Shaping a minibinder against 5-carboxymethyl-2-hydroxymuconate isomerase

A loop tyrosine is the most distinctive residue of this site on 5-carboxymethyl-2-hydroxymuconate isomerase from Ferrimonas balearica. Around it lie several prolines and acidic side chains, which a 75-residue minibinder meets with its first and third helices.

Target sequence: MPHLVLEYNEYLINDDALPGILTELHNSALASGEFSAGAIKVRALPVRQALVGGEPAPFAHLTLAILPGRNDATKDALSERLLETLHSVLPPVAAASVEIAELNHYRKWTAAD

Starting binder: MSANELAKELLKAVFYVAYYYPEVDDDKIKEEFLEFAKEFLEENGHPEAYEEFKKLLESIVKARKERKKRRKAKQ

All structures and binding effects described here are computed, not measured. Substitutions are always in the binder, and each round starts from, and is compared with, the best design so far.

Round 1 changes I to A at position 60, in helix 3, where the isoleucine grazes target Y11. Predicted binding is much weaker, and no reliable pose emerges. So light a contact hardly explains this; the isoleucine may also support the binder's fold.

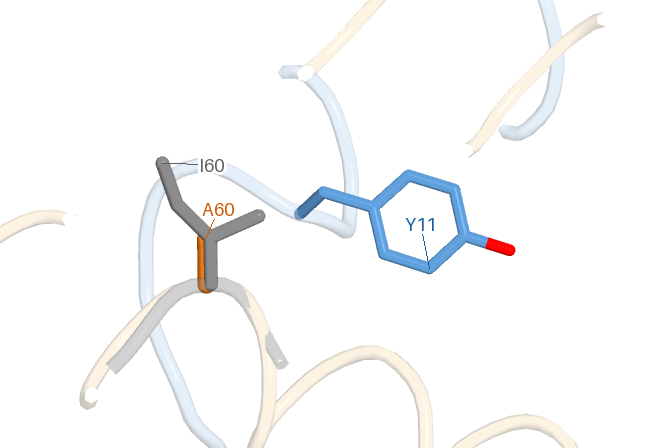
I to A at position 60, with the old side chain gray, the new one orange and target Y11 blue. Here and below, any dashes link polar atoms that lie close in one sampled model; the discussion ignores those that don't recur across predictions.

Round 2 tries S to T at position 59, in helix 3, where the serine hydrogen-bonds to target N14. Computed binding goes down sharply, leaving the binder's placement uncertain. Threonine keeps a hydroxyl, but its branch next to the backbone may fit this helical position poorly.

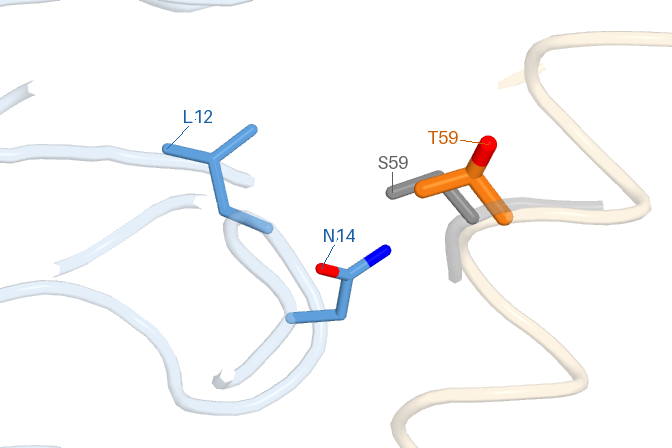
S to T at position 59, beside target L12 and N14.

Round 3 substitutes L to K at position 11, a helix 1 residue with no steady target contact. This is predicted to impair binding severely, and no dependable complex is found. A charge may disrupt nonpolar packing within the binder or next to the target.

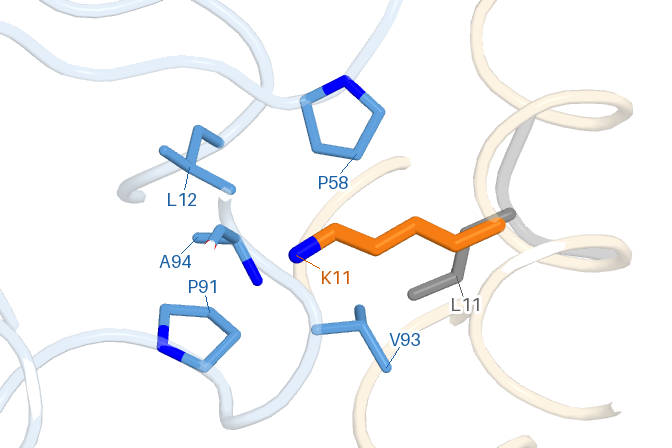
L to K at position 11, overlaid on the earlier pose near target L12, P58, P91, V93 and A94.

Round 4 pairs K to T at position 8 with Y to H at position 19, both in helix 1. The lysine brushes target V93, while the tyrosine lies against target Y11, Q49 and P56 and hydrogen-bonds to the E10 backbone. Predicted binding is stronger, and both are kept. Threonine meets target A94, and histidine retains Q49 and P56. Binder L11 also reaches target P92, and binder R67 gains a salt bridge to target E10. The smaller side chains may let the binder settle better, though neither can be credited alone.

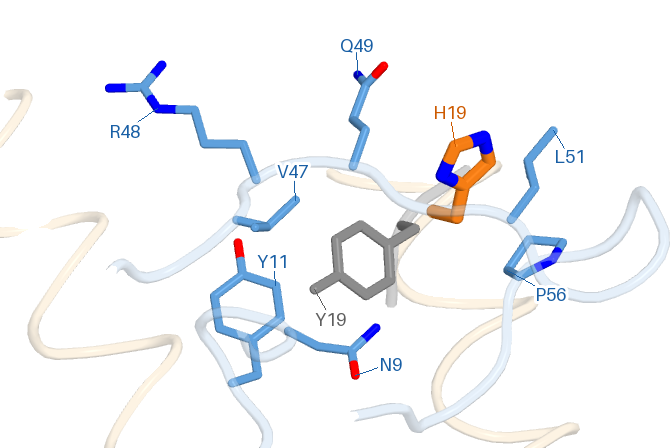
Y to H at position 19, with nearby target residues including Y11, Q49 and P56.

Round 5 combines T to Q at position 8 with R to K at position 71. The threonine rests on target A94; the arginine, in helix 3, forms a salt bridge with target E10 and lies against target R48. The pair is expected to reduce affinity. Glutamine hydrogen-bonds to the target's V93 backbone, but lysine loses the bridge while staying near the positive R48, which may outweigh that gain.

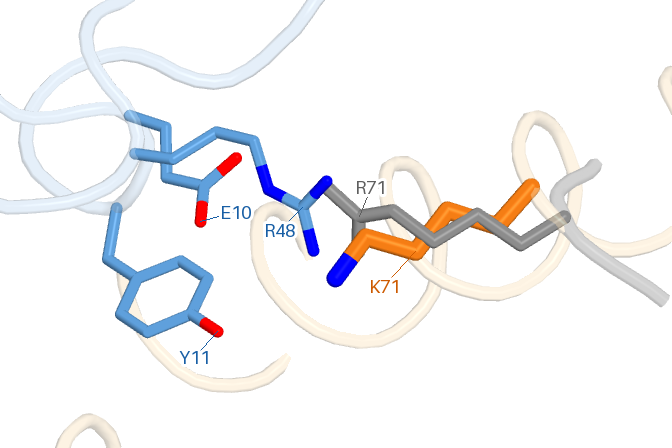
R to K at position 71, with target E10, Y11 and R48.

Round 6 tests T to V at position 8 and F to Y at position 15. The threonine touches target A94, and the helix 1 phenylalanine nestles among target N9, Y11, L12, P56, A57 and P58. This variant is predicted to bind worse. Valine contacts target P92, V93 and A94, and tyrosine hydrogen-bonds to the target's L12 backbone, but binder R67 loses its bond to the target's E10 backbone. Burying a hydroxyl may cost more than the new bond repays.

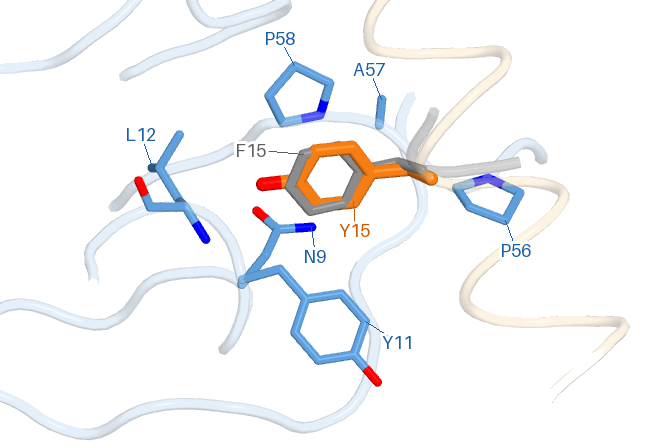
F to Y at position 15, among target N9, Y11, L12 and P56 to P58.

Round 7 changes A to M at position 18, where helix 1 touches target Y11. Computed binding goes up, and methionine is carried forward. It contacts the same tyrosine, and its long, flexible side chain probably covers the ring better. Around target N14, binder K62 gains contact, while binder S59 loses its hydrogen bond and A63 its packing.

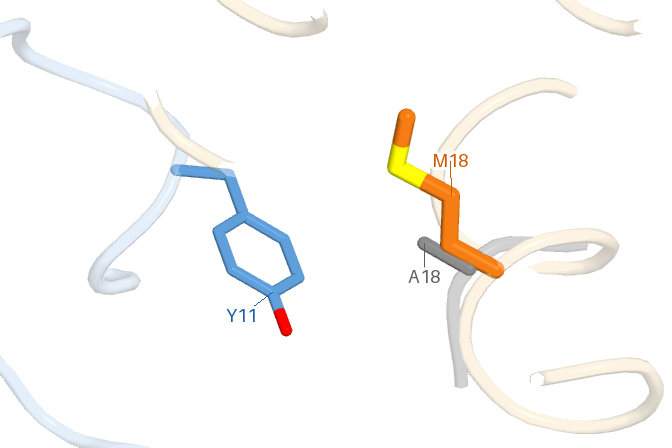
A to M at position 18, next to target Y11.

Round 8 makes R to W at position 67 and R to M at position 71. Both helix 3 arginines form salt bridges with target E10, and R67 also pairs with target D15. Predicted binding is far weaker. Tryptophan hydrogen-bonds to E10 and leans on target Y11 and R48, while methionine finds no lasting partner. Losing positive charge opposite the acidic loop is the likely cause.

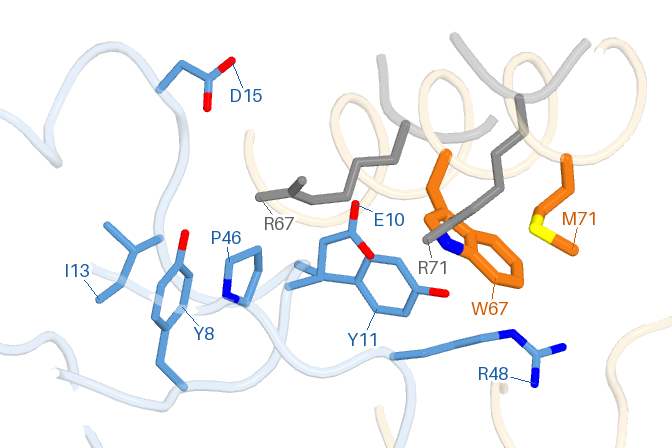
R to W at position 67 and R to M at position 71, near target E10, Y11, D15 and R48.

Round 9 joins L to R at position 11 with L to V at position 56. The first leucine now touches target P58 and P92, and the second, in helix 3, touches target P91 and P92. Computed binding goes down steeply, with no trustworthy pose. These prolines probably suit leucine's nonpolar surface, although the two effects cannot be separated here.

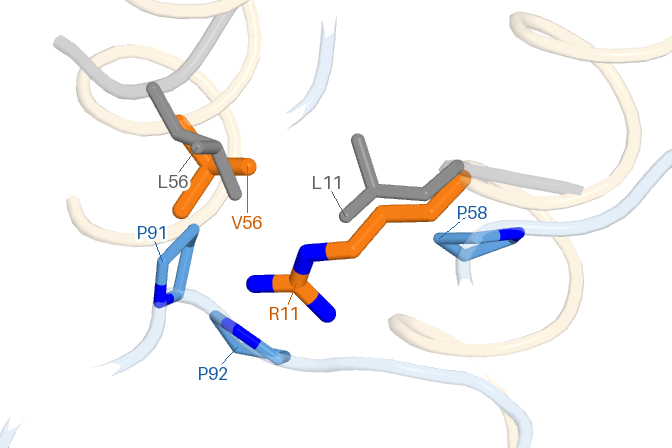
L to R at position 11 and L to V at position 56, with target P58, P91 and P92.

Round 10 tries L to I at position 11 and S to N at position 59. The leucine spans target P58 and P92, and the serine now only skims target N14. The combination is predicted to impair binding. Asparagine hydrogen-bonds to N14, but isoleucine keeps only P58, and binder A7 also leaves P92. That lost packing may be responsible.

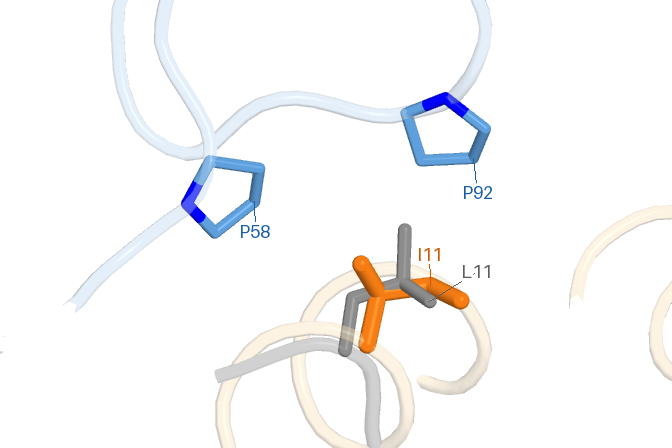
L to I at position 11, beside target P58 and P92.

Round 11 couples F to Y at position 15 with R to N at position 64. The phenylalanine sits among target N9, L12 and P56 to P58, and the helix 3 arginine lies against target Y11. The design is predicted to bind much worse and cannot be placed with confidence. The drop exceeds that of round 6, suggesting that the arginine's packing matters too.

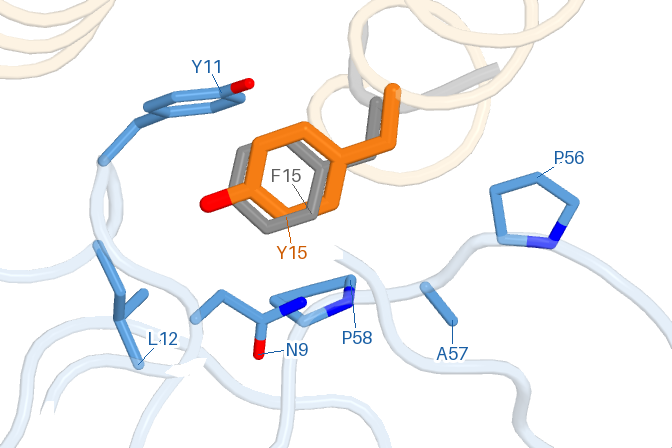
F to Y at position 15, with target N9, Y11, L12 and P56 to P58.

Round 12 makes A to L at position 7, in helix 1, and E to Q at position 66, in helix 3. The alanine contacts target P92, and the glutamate just reaches target N14. The pair is expected to enhance affinity and joins the best design so far. Leucine only grazes P92, whereas glutamine rests on target D15 and hydrogen-bonds to its backbone. Binder S59 and A63 regain N14. Removing a negative charge near the target's aspartates plausibly helps, though neither substitution is tested alone.

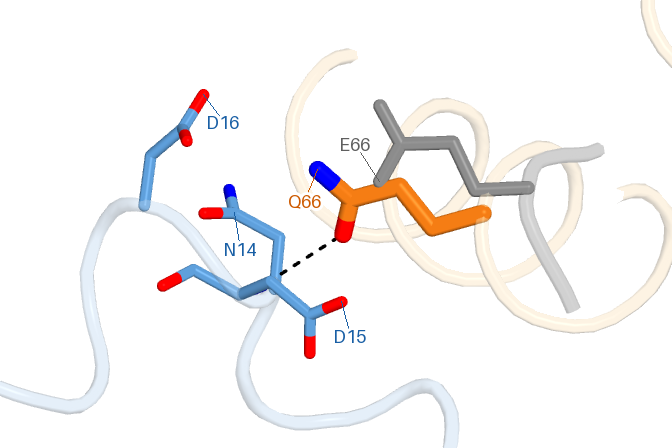
E to Q at position 66, facing target N14, D15 and D16.

Round 13 tests Q to K at position 66 and R to K at position 71. The glutamine holds target D15, and the arginine engages target E10 and R48. Predicted binding is much weaker. Neither lysine keeps a stable contact, so positive charge alone seems insufficient without suitable reach and hydrogen-bonding geometry.

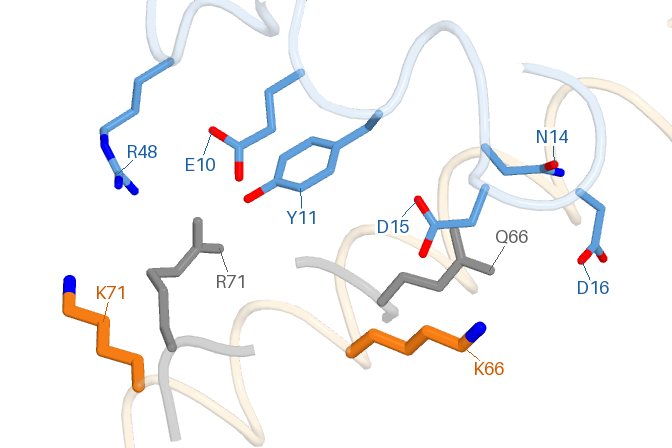
Q to K at position 66 and R to K at position 71, near target E10, D15, D16 and R48.

Round 14 combines Y to K at position 16 with S to N at position 59. The helix 1 tyrosine lightly touches target E55 and P56, and the serine hydrogen-bonds to target N14. Computed binding is about the same, so neither is adopted. Lysine remains peripheral, and a backbone hydrogen bond links position 59 to N14. This apparent tolerance points to isoleucine as the likelier problem in round 10.

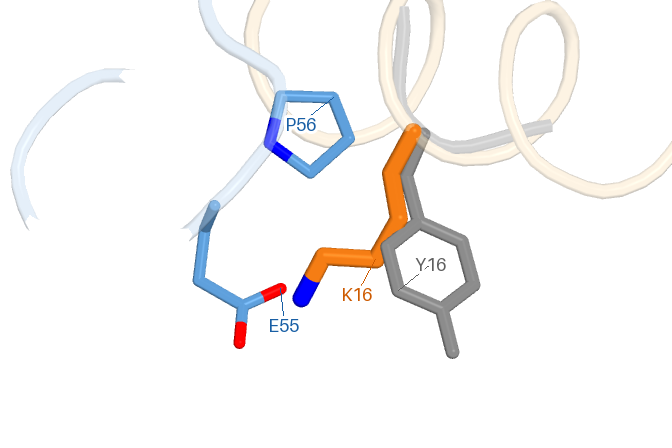
Y to K at position 16, beside target E55 and P56.

Round 15 pairs L to V at position 11 with F to D at position 15. The leucine rests on target P92, and the phenylalanine on target N9, Y11, L12, A57 and P58. This is expected to reduce affinity greatly. Valine touches P58 instead of P92, and aspartate hydrogen-bonds to Y11 but gives up most of the ring's contacts. A small, charged group probably fills this largely nonpolar pocket poorly.

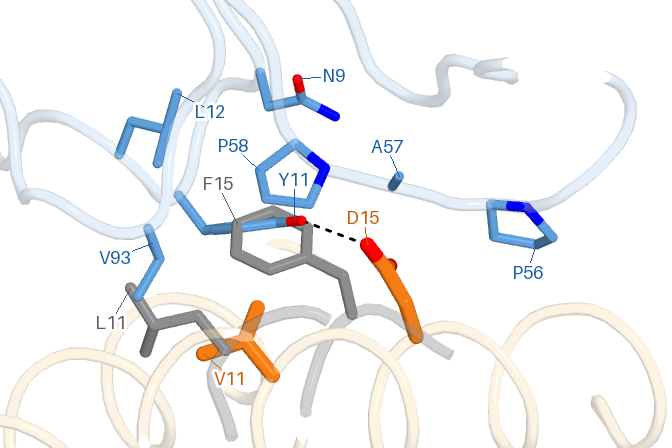
L to V at position 11 and F to D at position 15, near target Y11, L12, P56 and P58.

Round 16 changes D to S at position 26, in helix 2, away from the target. Predicted binding is essentially unchanged, and the aspartate stays. Serine makes no contact either, which likely explains the indifference.

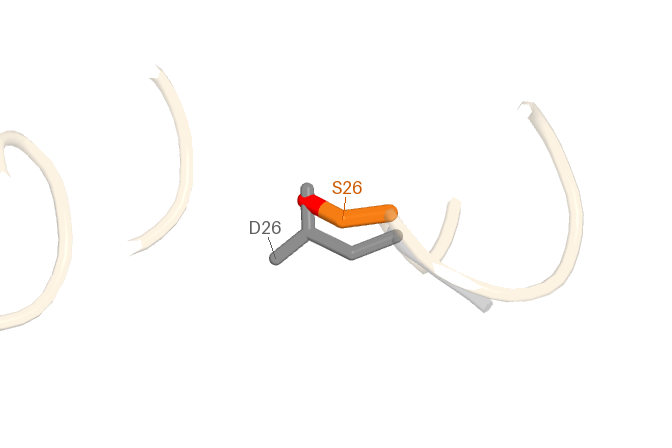
D to S at position 26, with no target residue close enough to show.

Round 17 tries K to L at position 68, a helix 3 residue without a persistent target partner. Computed binding holds roughly level, and the lysine is retained. Leucine just brushes target Y11, apparently too lightly to matter.

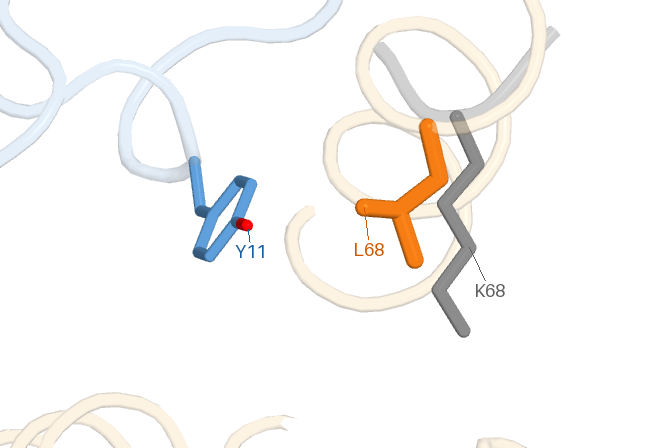
K to L at position 68, near target Y11.

Round 18 substitutes L to R at position 11, where the leucine contacts target P92. This is predicted to impair binding severely, and no convincing pose remains. As with lysine, a long, charged side chain seems incompatible here, and this substitution alone could account for round 9.

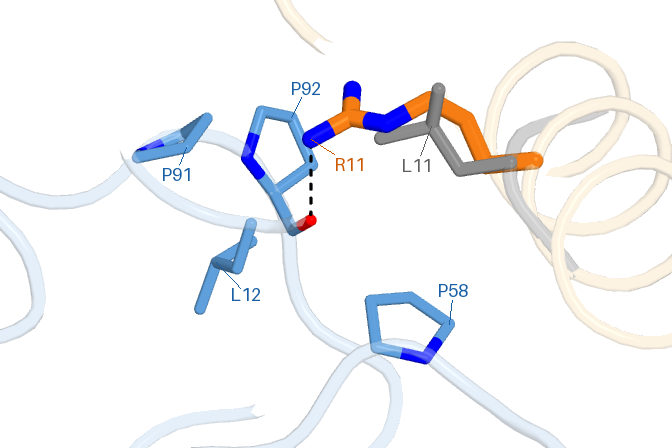
L to R at position 11, with target L12, P58, P91 and P92.

The best design overall comes from round 12. It carries A to L at position 7, K to T at position 8, A to M at position 18, Y to H at position 19 and E to Q at position 66. Its interface is confidently modelled, and it is predicted to bind far better than the start.

Final binder: MSANELLTELLKAVFYVMHYYPEVDDDKIKEEFLEFAKEFLEENGHPEAYEEFKKLLESIVKARKQRKKRRKAKQ

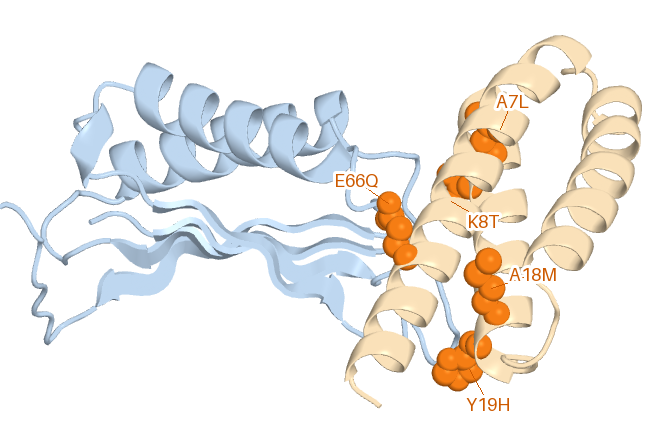
The final complex, with the target pale blue, the binder pale orange and the substituted side chains as orange spheres.

For this target, the predictions favor nonpolar packing against the tyrosine and prolines. That means phenylalanine at binder position 15, leucines at 11 and 56, and methionine at 18, which joins binder I60 and R64 around target Y11. Threonine at 8 and histidine at 19 are favored as a pair, as are leucine at 7 and glutamine at 66.

Along the target's acidic loop, they favor well-placed polar partners: arginines at binder positions 67 and 71, a neutral amide at 66, and serine or perhaps asparagine at 59. Binder K62 and R70 form further modelled salt bridges but are never varied. The predictions argue against charge at 11, alanine at 60 and threonine at 59, and, from paired substitutions only, against replacing the phenylalanine at 15 or the arginines at 64, 67 and 71.